# Side-chain swaps in a minibinder against a response regulatory domain

The binder covered a largely hydrophobic face of its target, formed by helices and adjoining loops and edged with charged residues. The target was a response regulatory domain-containing protein from unclassified Betaproteobacteria, and the binder was a 92-residue miniprotein. All structures and outcomes were computed predictions, and none was measured in a laboratory.

Target sequence: MATNILVVDDNPDLGLTLKLALELEGYAAEIATTGTEALARQRQNPAHVVITDIFMPDSDGFELIGTVKREFPATRIIVMSGGGQKLKRDYLSSAELMGVDATLQKPFEIGDLLKVLKSF

Starting binder: EESDDDDFEKAFRQVLKSSSSSSDSDGSDSTETVVVFLRAAIKRLAKAKSSDGPDKKKRKKLEKKEKAIKRFLSTFDKEQRHRIIRLLLQFL

Structure prediction before any mutation:
Amino acid sequence: MATNILVVDDNPDLGLTLKLALELEGYAAEIATTGTEALARQRQNPAHVVITDIFMPDSDGFELIGTVKREFPATRIIVMSGGGQKLKRDYLSSAELMGVDATLQKPFEIGDLLKVLKSF
Amino acid sequence: EESDDDDFEKAFRQVLKSSSSSSDSDGSDSTETVVVFLRAAIKRLAKAKSSDGPDKKKRKKLEKKEKAIKRFLSTFDKEQRHRIIRLLLQFL
Repeated sequence: MATNILVVDDNPDLGLTLKLALELEGYAAEIATTGTEALARQRQNPAHVVITDIFMPDSDGFELIGTVKREFPATRIIVMSGGGQKLKRDYLSSAELMGVDATLQKPFEIGDLLKVLKSF
Repeated sequence: EESDDDDFEKAFRQVLKSSSSSSDSDGSDSTETVVVFLRAAIKRLAKAKSSDGPDKKKRKKLEKKEKAIKRFLSTFDKEQRHRIIRLLLQFL
């Protein structure tokens, strides 16, 4: 049984890239580009792992994390962060305080993501 | 319509061929060329998928293109494939 992963990022190019990379490693992966879409997909077909960016222009990534942790306590959460200064340390620290399972700073090696996935 | 996959793979091979025949730089030149091409291919595919419809023919065609990209990536050894993916993530 393949581990299914939900990748959440407002950049559909990045989401597709991760989906393809994960599928080459034997995972099943789906993409959502908003928190609302992510929650709808998660409720319909709960993923083992949710990989999400904190900042999405039309969505609150912390609200997504909180909701997934409450409704799906067995789902693992990996947070990605990168880009400008407003996406840096303060938001990753907040995600860590919310008890997410791992954090990755963009750009990251796919091997680092795979190590995290294998540790679950 | 159905020749799109052949043209897609031909374009990938031509990019690799052009990169390999260059006498300039070491390996980084060919990786960069592949990354630029893949970024464009991924961008086109993501845009096509974002038009979100119940069109089964369109979805099957897009799945074929996804498989073509994965097949192309699988031709690289693990180290090179991971470097290509890292660079794609950096450019996106």

Each round was built on the best design so far and compared with it. Swapped residues belonged to the binder, and their contact partners to the target.

Round 1. A46H, R81G and R86N replaced Ala46, which lay against target Pro12 and Asp13, and arginines paired with Glu25 and Glu109. After these swaps, predicted affinity was lower, and they were dropped. His46 hydrogen-bonded to Asp13 and Asn86 to the Ile110 backbone, but both salt bridges disappeared. Binder Leu45 and Ile69 also left target Leu16 and Leu20, so the bulkier histidine may have shifted the helices.

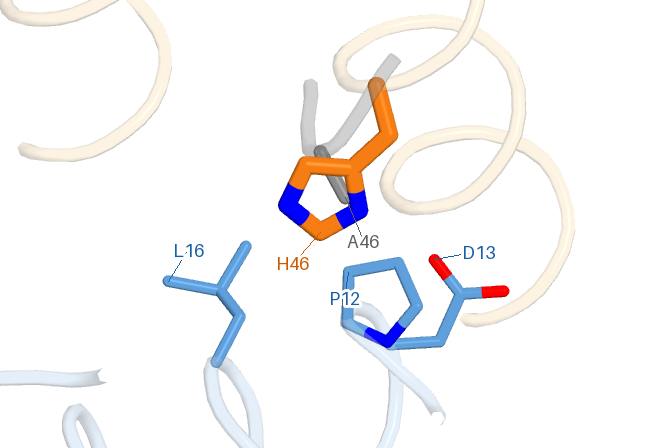
A46H beside target Pro12, Asp13 and Leu16, with the old side chain gray, the new one orange and target residues blue. Throughout, dashed lines are the polar contacts of just the one model drawn; the text goes by what most predictions agree on, which may be fewer bonds.

Round 2. A46V and R86V put valine at the Pro12 and Asp13 contact and at the Glu109 salt bridge. Carrying both, the binder was predicted to bind about as well as before, and neither was kept. Val46 reached target Leu16, while binder Ile42 lost it. Val86 still touched Glu109, suggesting that the salt bridge was dispensable.

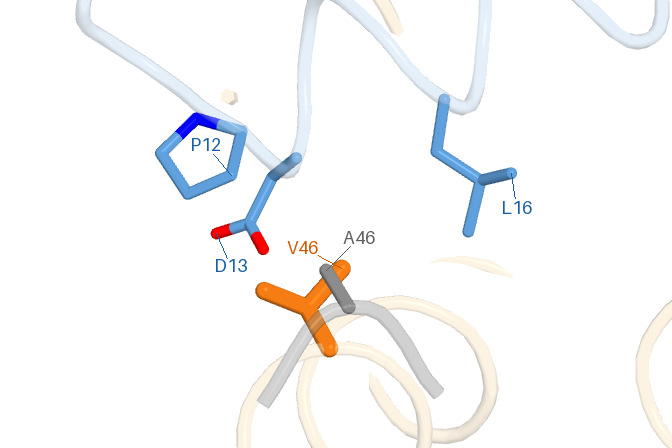
A46V beside target Pro12, Asp13 and Leu16.

Round 3. S74R replaced a serine grazing target Leu24, L89I a leucine against Leu14, Thr17, Leu18 and Phe108, and L92F the terminal leucine on Asp13 and Leu14. The computed call was better, and all three were carried forward. Arg74 rested on Leu24, Ile89 traded Thr17 for Pro107, and Phe92 added a backbone hydrogen bond to Asn11. Fuller coverage of the hydrophobic face probably helped, although no swap was tested alone.

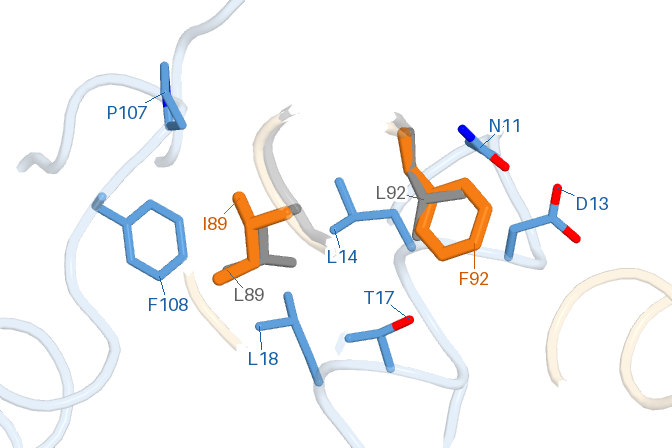
L89I and L92F among target Asn11, Leu14, Leu18, Pro107 and Phe108.

Round 4. A46M, I89V and Q90F changed the alanine on target Pro12, the isoleucine among Leu14, Leu18, Pro107 and Phe108, and the glutamine on Pro107. Modelled affinity fell, and the set was discarded. Met46 reached Asp13 and Leu16, and Phe90 stayed on Pro107. Val89, one carbon shorter than isoleucine, retained only Leu14 and probably left this hydrophobic patch underfilled.

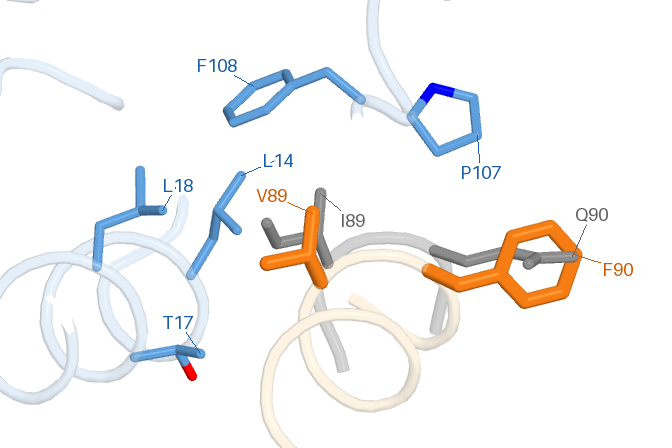
I89V and Q90F near target Leu14, Leu18, Pro107 and Phe108.

Round 5. L45V shortened a leucine on target Leu16, and R86F replaced the arginine paired with Glu109. With these swaps, the binder was expected to match the best design so far, which was retained. Val45 kept Leu16, and Phe86 spread across Pro107, Phe108 and Glu109. The wider contact may have offset the lost salt bridge or the smaller side chain at 45.

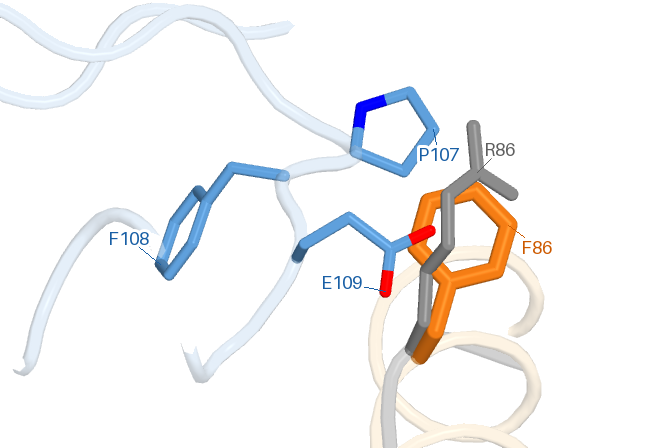
R86F beside target Pro107, Phe108 and Glu109.

Round 6. I85V, I89Y and F92K altered the residues on target Ala21 and Ile110, in the Leu14 and Phe108 patch, and beside Asn11, Asp13 and Leu14. The predicted call was worse, and the swaps were dropped. Tyr89 hydrogen-bonded to Asp9 and reached Met80 and Lys106, but Val85 lost Ile110 and Lys92 made no lasting contact. Those losses plausibly outweighed the tyrosine's reach.

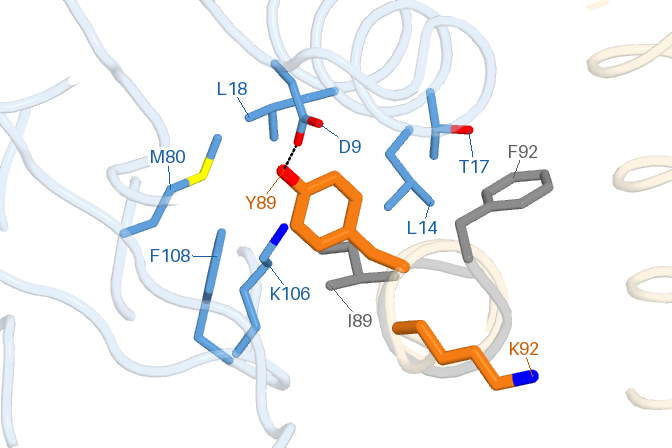
I89Y and F92K near target Asp9, Leu14, Met80, Lys106 and Phe108.

Round 7. R39I and S50Q changed residues with no stable target contact, and Q90K changed the glutamine on Pro107. Afterward, predicted affinity was higher, and all three were adopted. Ile39 stayed off the target, Gln50 reached Pro12, and Lys90 remained on Pro107. Covering Pro12 may have helped, as may a positive charge facing an acidic target, but the contacts did not single out a cause.

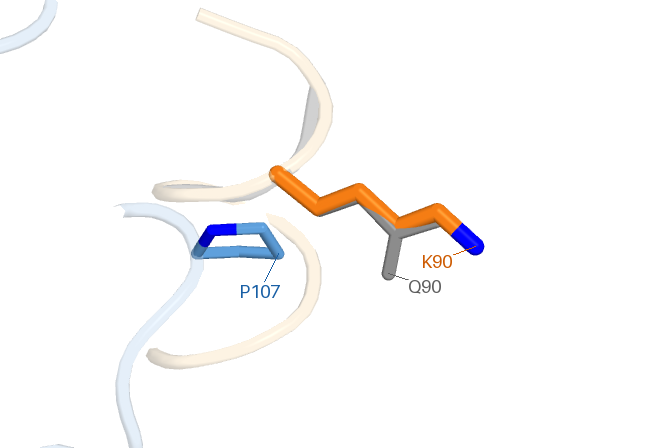
Q90K beside target Pro107.

Round 8. E66R reversed a charge paired with target Lys19 and close to Glu23, I69Q replaced an isoleucine on Leu20, and F92T replaced the ring on Asp13 and Leu14. Carrying these, the binder was predicted to bind far more weakly, and none was kept. Arg66 paired with Glu23 but approached the like-charged Lys19. Gln69 only brushed Leu20, and Thr92 and binder Ile89 both lost Leu14. Stripping hydrophobic cover from two target leucines was a likely cost.

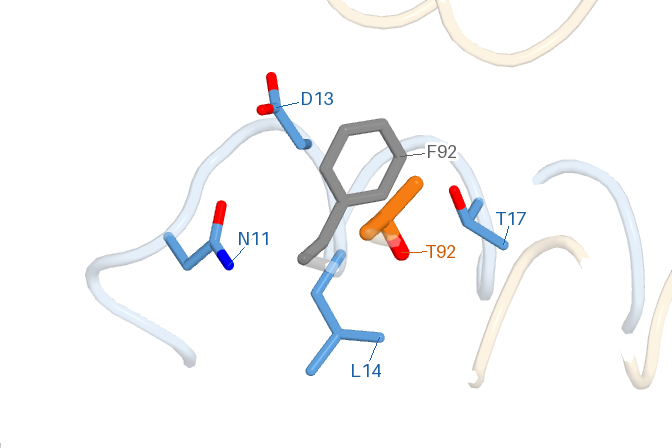
F92T near target Asn11, Asp13 and Leu14.

Round 9. L45F, E66Q and I85M changed the leucine on target Leu16, the glutamate on Lys19 and Leu20, and the isoleucine on Ala21 and Ile110. The computed call was far worse, and the set was rejected. Met85 kept both partners, but Phe45 scarcely met Leu16, and neutral Gln66 moved to Leu16 without a salt bridge. A poorly fitting ring and the lost charge pair could both have contributed.

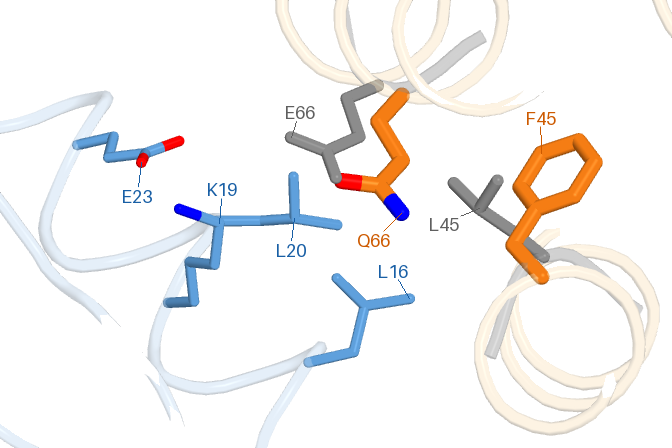
E66Q and L45F near target Leu16, Lys19, Leu20 and Glu23.

Round 10. A46M, I69A and L73M replaced residues resting on target Pro12, Leu20 and Leu24, respectively. After these swaps, modelled affinity was much lower, and they were discarded. Met73 held Leu24 and Met46 added Asp13 and Leu16, but binder Lys43 lost its Asp13 salt bridge. Ala69 no longer reached Leu20, probably leaving a gap in the hydrophobic packing.

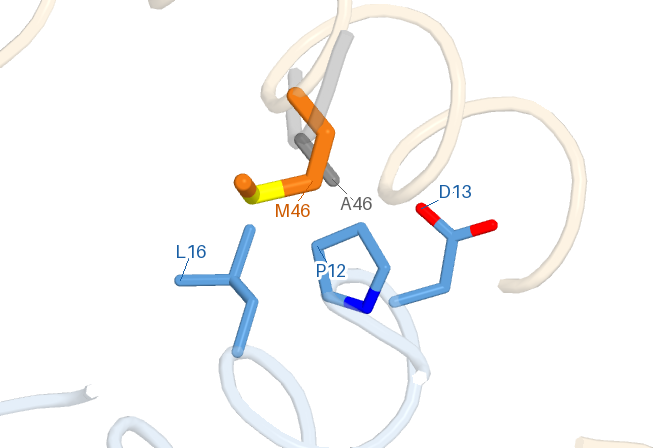
A46M beside target Pro12, Asp13 and Leu16.

Round 11. L45Y and L73S replaced the leucines on target Leu16 and Leu24. With this pair, the binder was predicted to bind far worse, and both were dropped. The complex could not be modelled reliably, so its contacts were unknown. A bulky ring at one leucine contact and a small polar group at another may have disrupted the fit together.

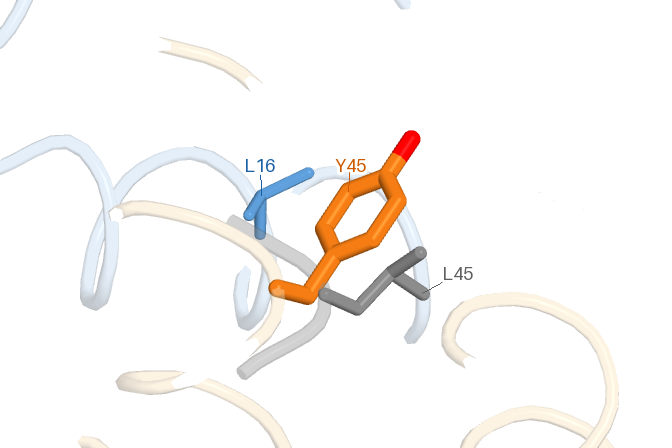
L45Y and target Leu16.

Round 12. E1S changed the first residue, which had no settled target contact, and R86Y replaced the arginine paired with Glu109. The predicted call was better, and both were carried forward. Ser1 stayed clear of the target, while Tyr86 lay across Pro107, Phe108 and Glu109. Ring packing on this loop was a plausible cause, although phenylalanine had made the same contacts without a gain when combined with L45V.

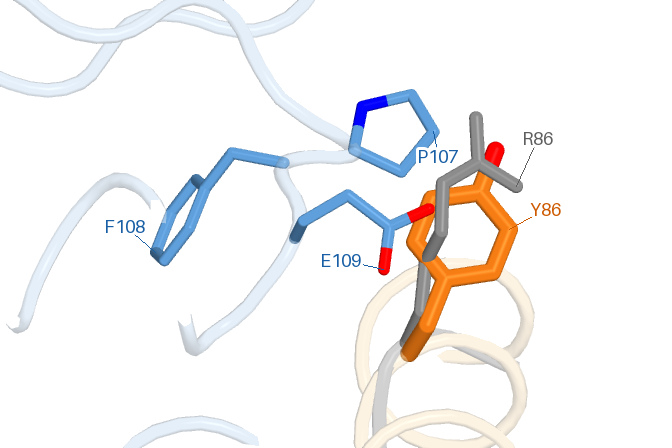
R86Y beside target Pro107, Phe108 and Glu109.

Round 13. K17E changed a binder lysine outside the interface, L88M the leucine on target Thr17, and F92L the ring on Asp13 and Leu14. Predicted affinity stayed about the same, and the swaps were not adopted. Glu17 made no stable contact, and Met88 kept Thr17. Leu92 lost Leu14 but preserved the backbone hydrogen bond to Asn11, suggesting that the ring was not essential.

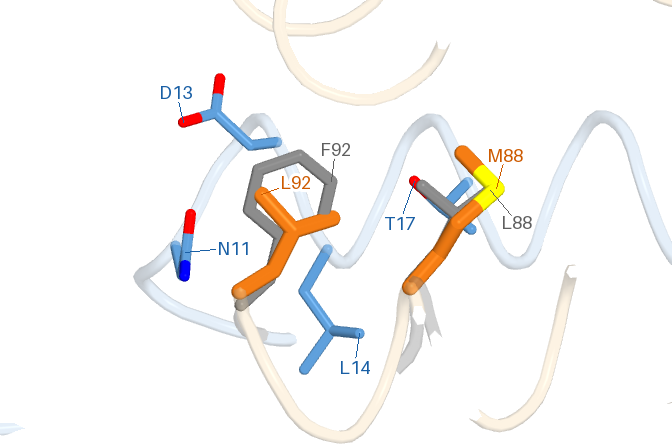
F92L and L88M near target Asn11, Asp13, Leu14 and Thr17.

Round 14. Q50W, K70H and Y86N replaced the glutamine on target Pro12, the lysine bridging to Glu23 over Leu20 and Leu24, and the tyrosine on the Pro107 loop. Carrying them, the binder was expected to bind much as before, and none was kept. Trp50 added Ile31 and Thr33, while His70 lost Leu20 and the salt bridge. Asn86 gave up Pro107 and Phe108 but hydrogen-bonded to the Ile110 backbone. Gains and losses may have cancelled.

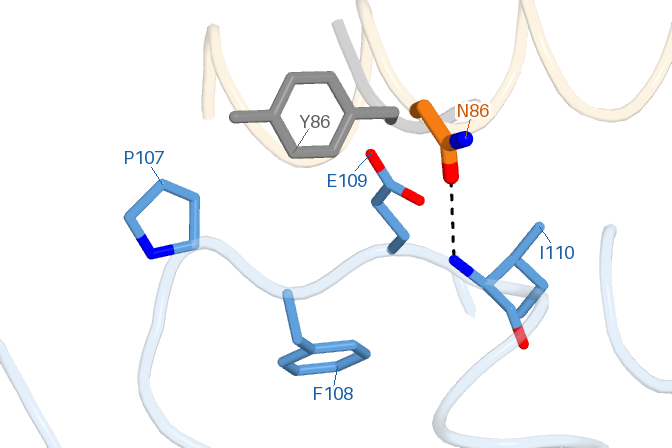
Y86N near target Pro107, Phe108, Glu109 and Ile110.

Round 15. E63A changed a glutamate with no persistent target contact, and L88M again replaced the leucine on Thr17. The computed call was no real difference, so the design stayed unchanged. Ala63 remained off the target, and Met88 again held Thr17, apparently substituting well for leucine. Binder Lys43 lost its Asp13 salt bridge at no evident cost.

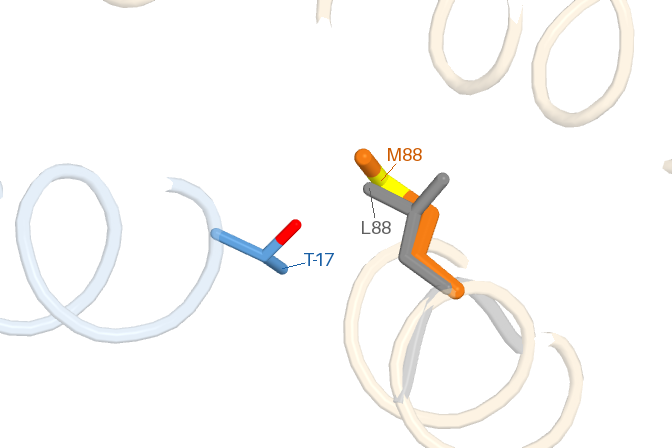
L88M beside target Thr17.

Round 16. I69Y replaced the isoleucine on target Leu20, and R81H an arginine that by then only skimmed Leu24 and Glu25. After both swaps, predicted affinity was lower, and they were dropped. His81 was similarly marginal, whereas Tyr69 lost Leu20. Position 69 was the likelier cause, since polar, small and now aromatic replacements had all loosened that contact.

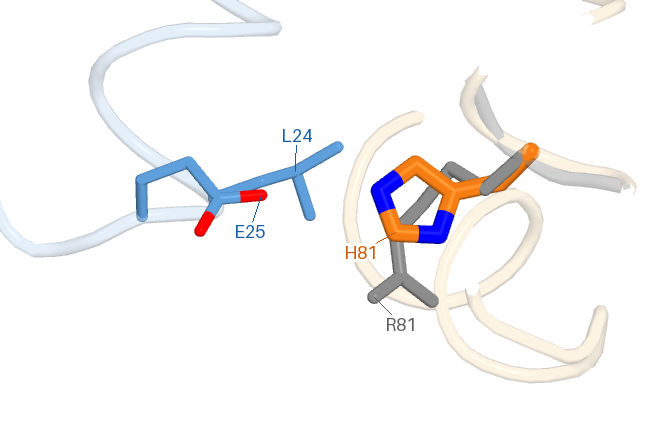
R81H near target Leu24 and Glu25.

Round 17. K43H and K70F replaced lysines paired with target Asp13 and Glu23, and Q50Y replaced the glutamine on Pro12. The resulting binder was predicted to bind like the best design so far, which was retained. His43 hydrogen-bonded to Asp13, Tyr50 added Ile31, and Phe70 lay on Glu23 and Leu24. The new ring contacts may have compensated for both salt bridges and for binder residues 66, 69 and 70 leaving Leu20.

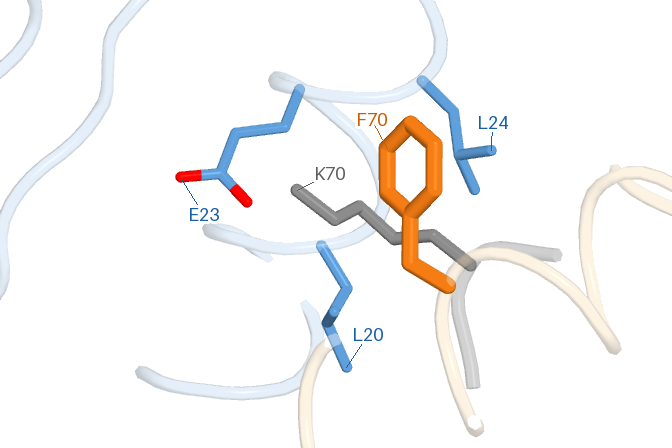
K70F near target Leu20, Glu23 and Leu24.

Round 18. L45Y, E66Q and R81Y changed the leucine on target Leu16, the glutamate paired with Lys19, and the arginine at the edge of Leu24 and Glu25. The predicted call was worse, and the set was discarded. Tyr45 kept Leu16, Gln66 kept Leu20, and Tyr81 touched Leu24 and hydrogen-bonded to the Ala21 backbone. The missing Lys19 salt bridge or crowding at 45, which may have pushed binder Lys49 off Leu16, could explain the decline.

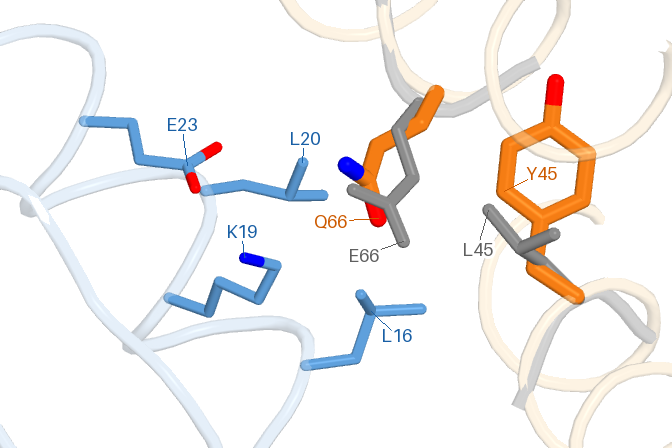
E66Q and L45Y near target Leu16, Lys19, Leu20 and Glu23.

The best design overall came from round 12 and carried E1S, R39I, S50Q, S74R, R86Y, L89I, Q90K and L92F. Its interface was modelled with confidence, and it was predicted to bind far better than the starting design.

Final binder: SESDDDDFEKAFRQVLKSSSSSSDSDGSDSTETVVVFLIAAIKRLAKAKQSDGPDKKKRKKLEKKEKAIKRFLRTFDKEQRHRIIYLLIKFF

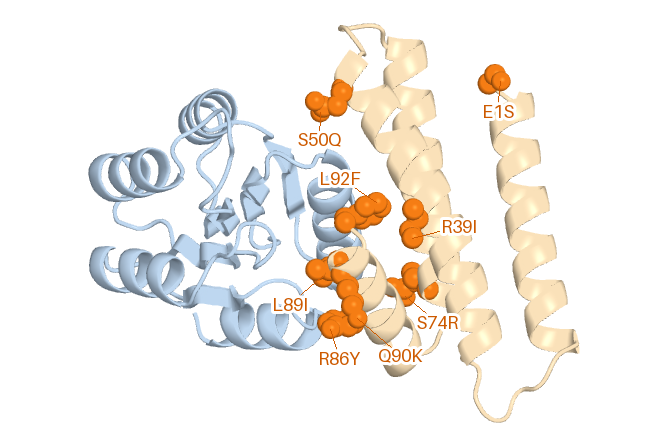
The final complex, with the target pale blue, the binder pale orange and side chains that differ from the start as orange spheres.

Although swaps were always tested in groups, the predictions favored close aliphatic packing on the target's leucines: binder Leu45 on Leu16, Ile69 on Leu20, Leu73 on Leu24, and Ile89 among Leu14, Leu18, Pro107 and Phe108. Binder Ile85 covered Ala21 and Ile110. Around this core, they favored a small residue at 46, a hydrophobic one at 88 and 92, and tyrosine at 86, although other residues were tolerated there. Glu66, opposite target Lys19, was the charge most worth keeping, whereas the salt bridges from binder positions 43, 70 and 86 appeared replaceable.

Designs were predicted to bind worse when they carried rings at 45 or 69, histidine or methionine at 46, valine or tyrosine at 89, polar residues at 69, 73 or 92, alanine at 69, or any tested replacement at 66, 73, 81 or 85. Overall, the predictions favored side chains sized to fit the hydrophobic face over those that simply reached more of the target.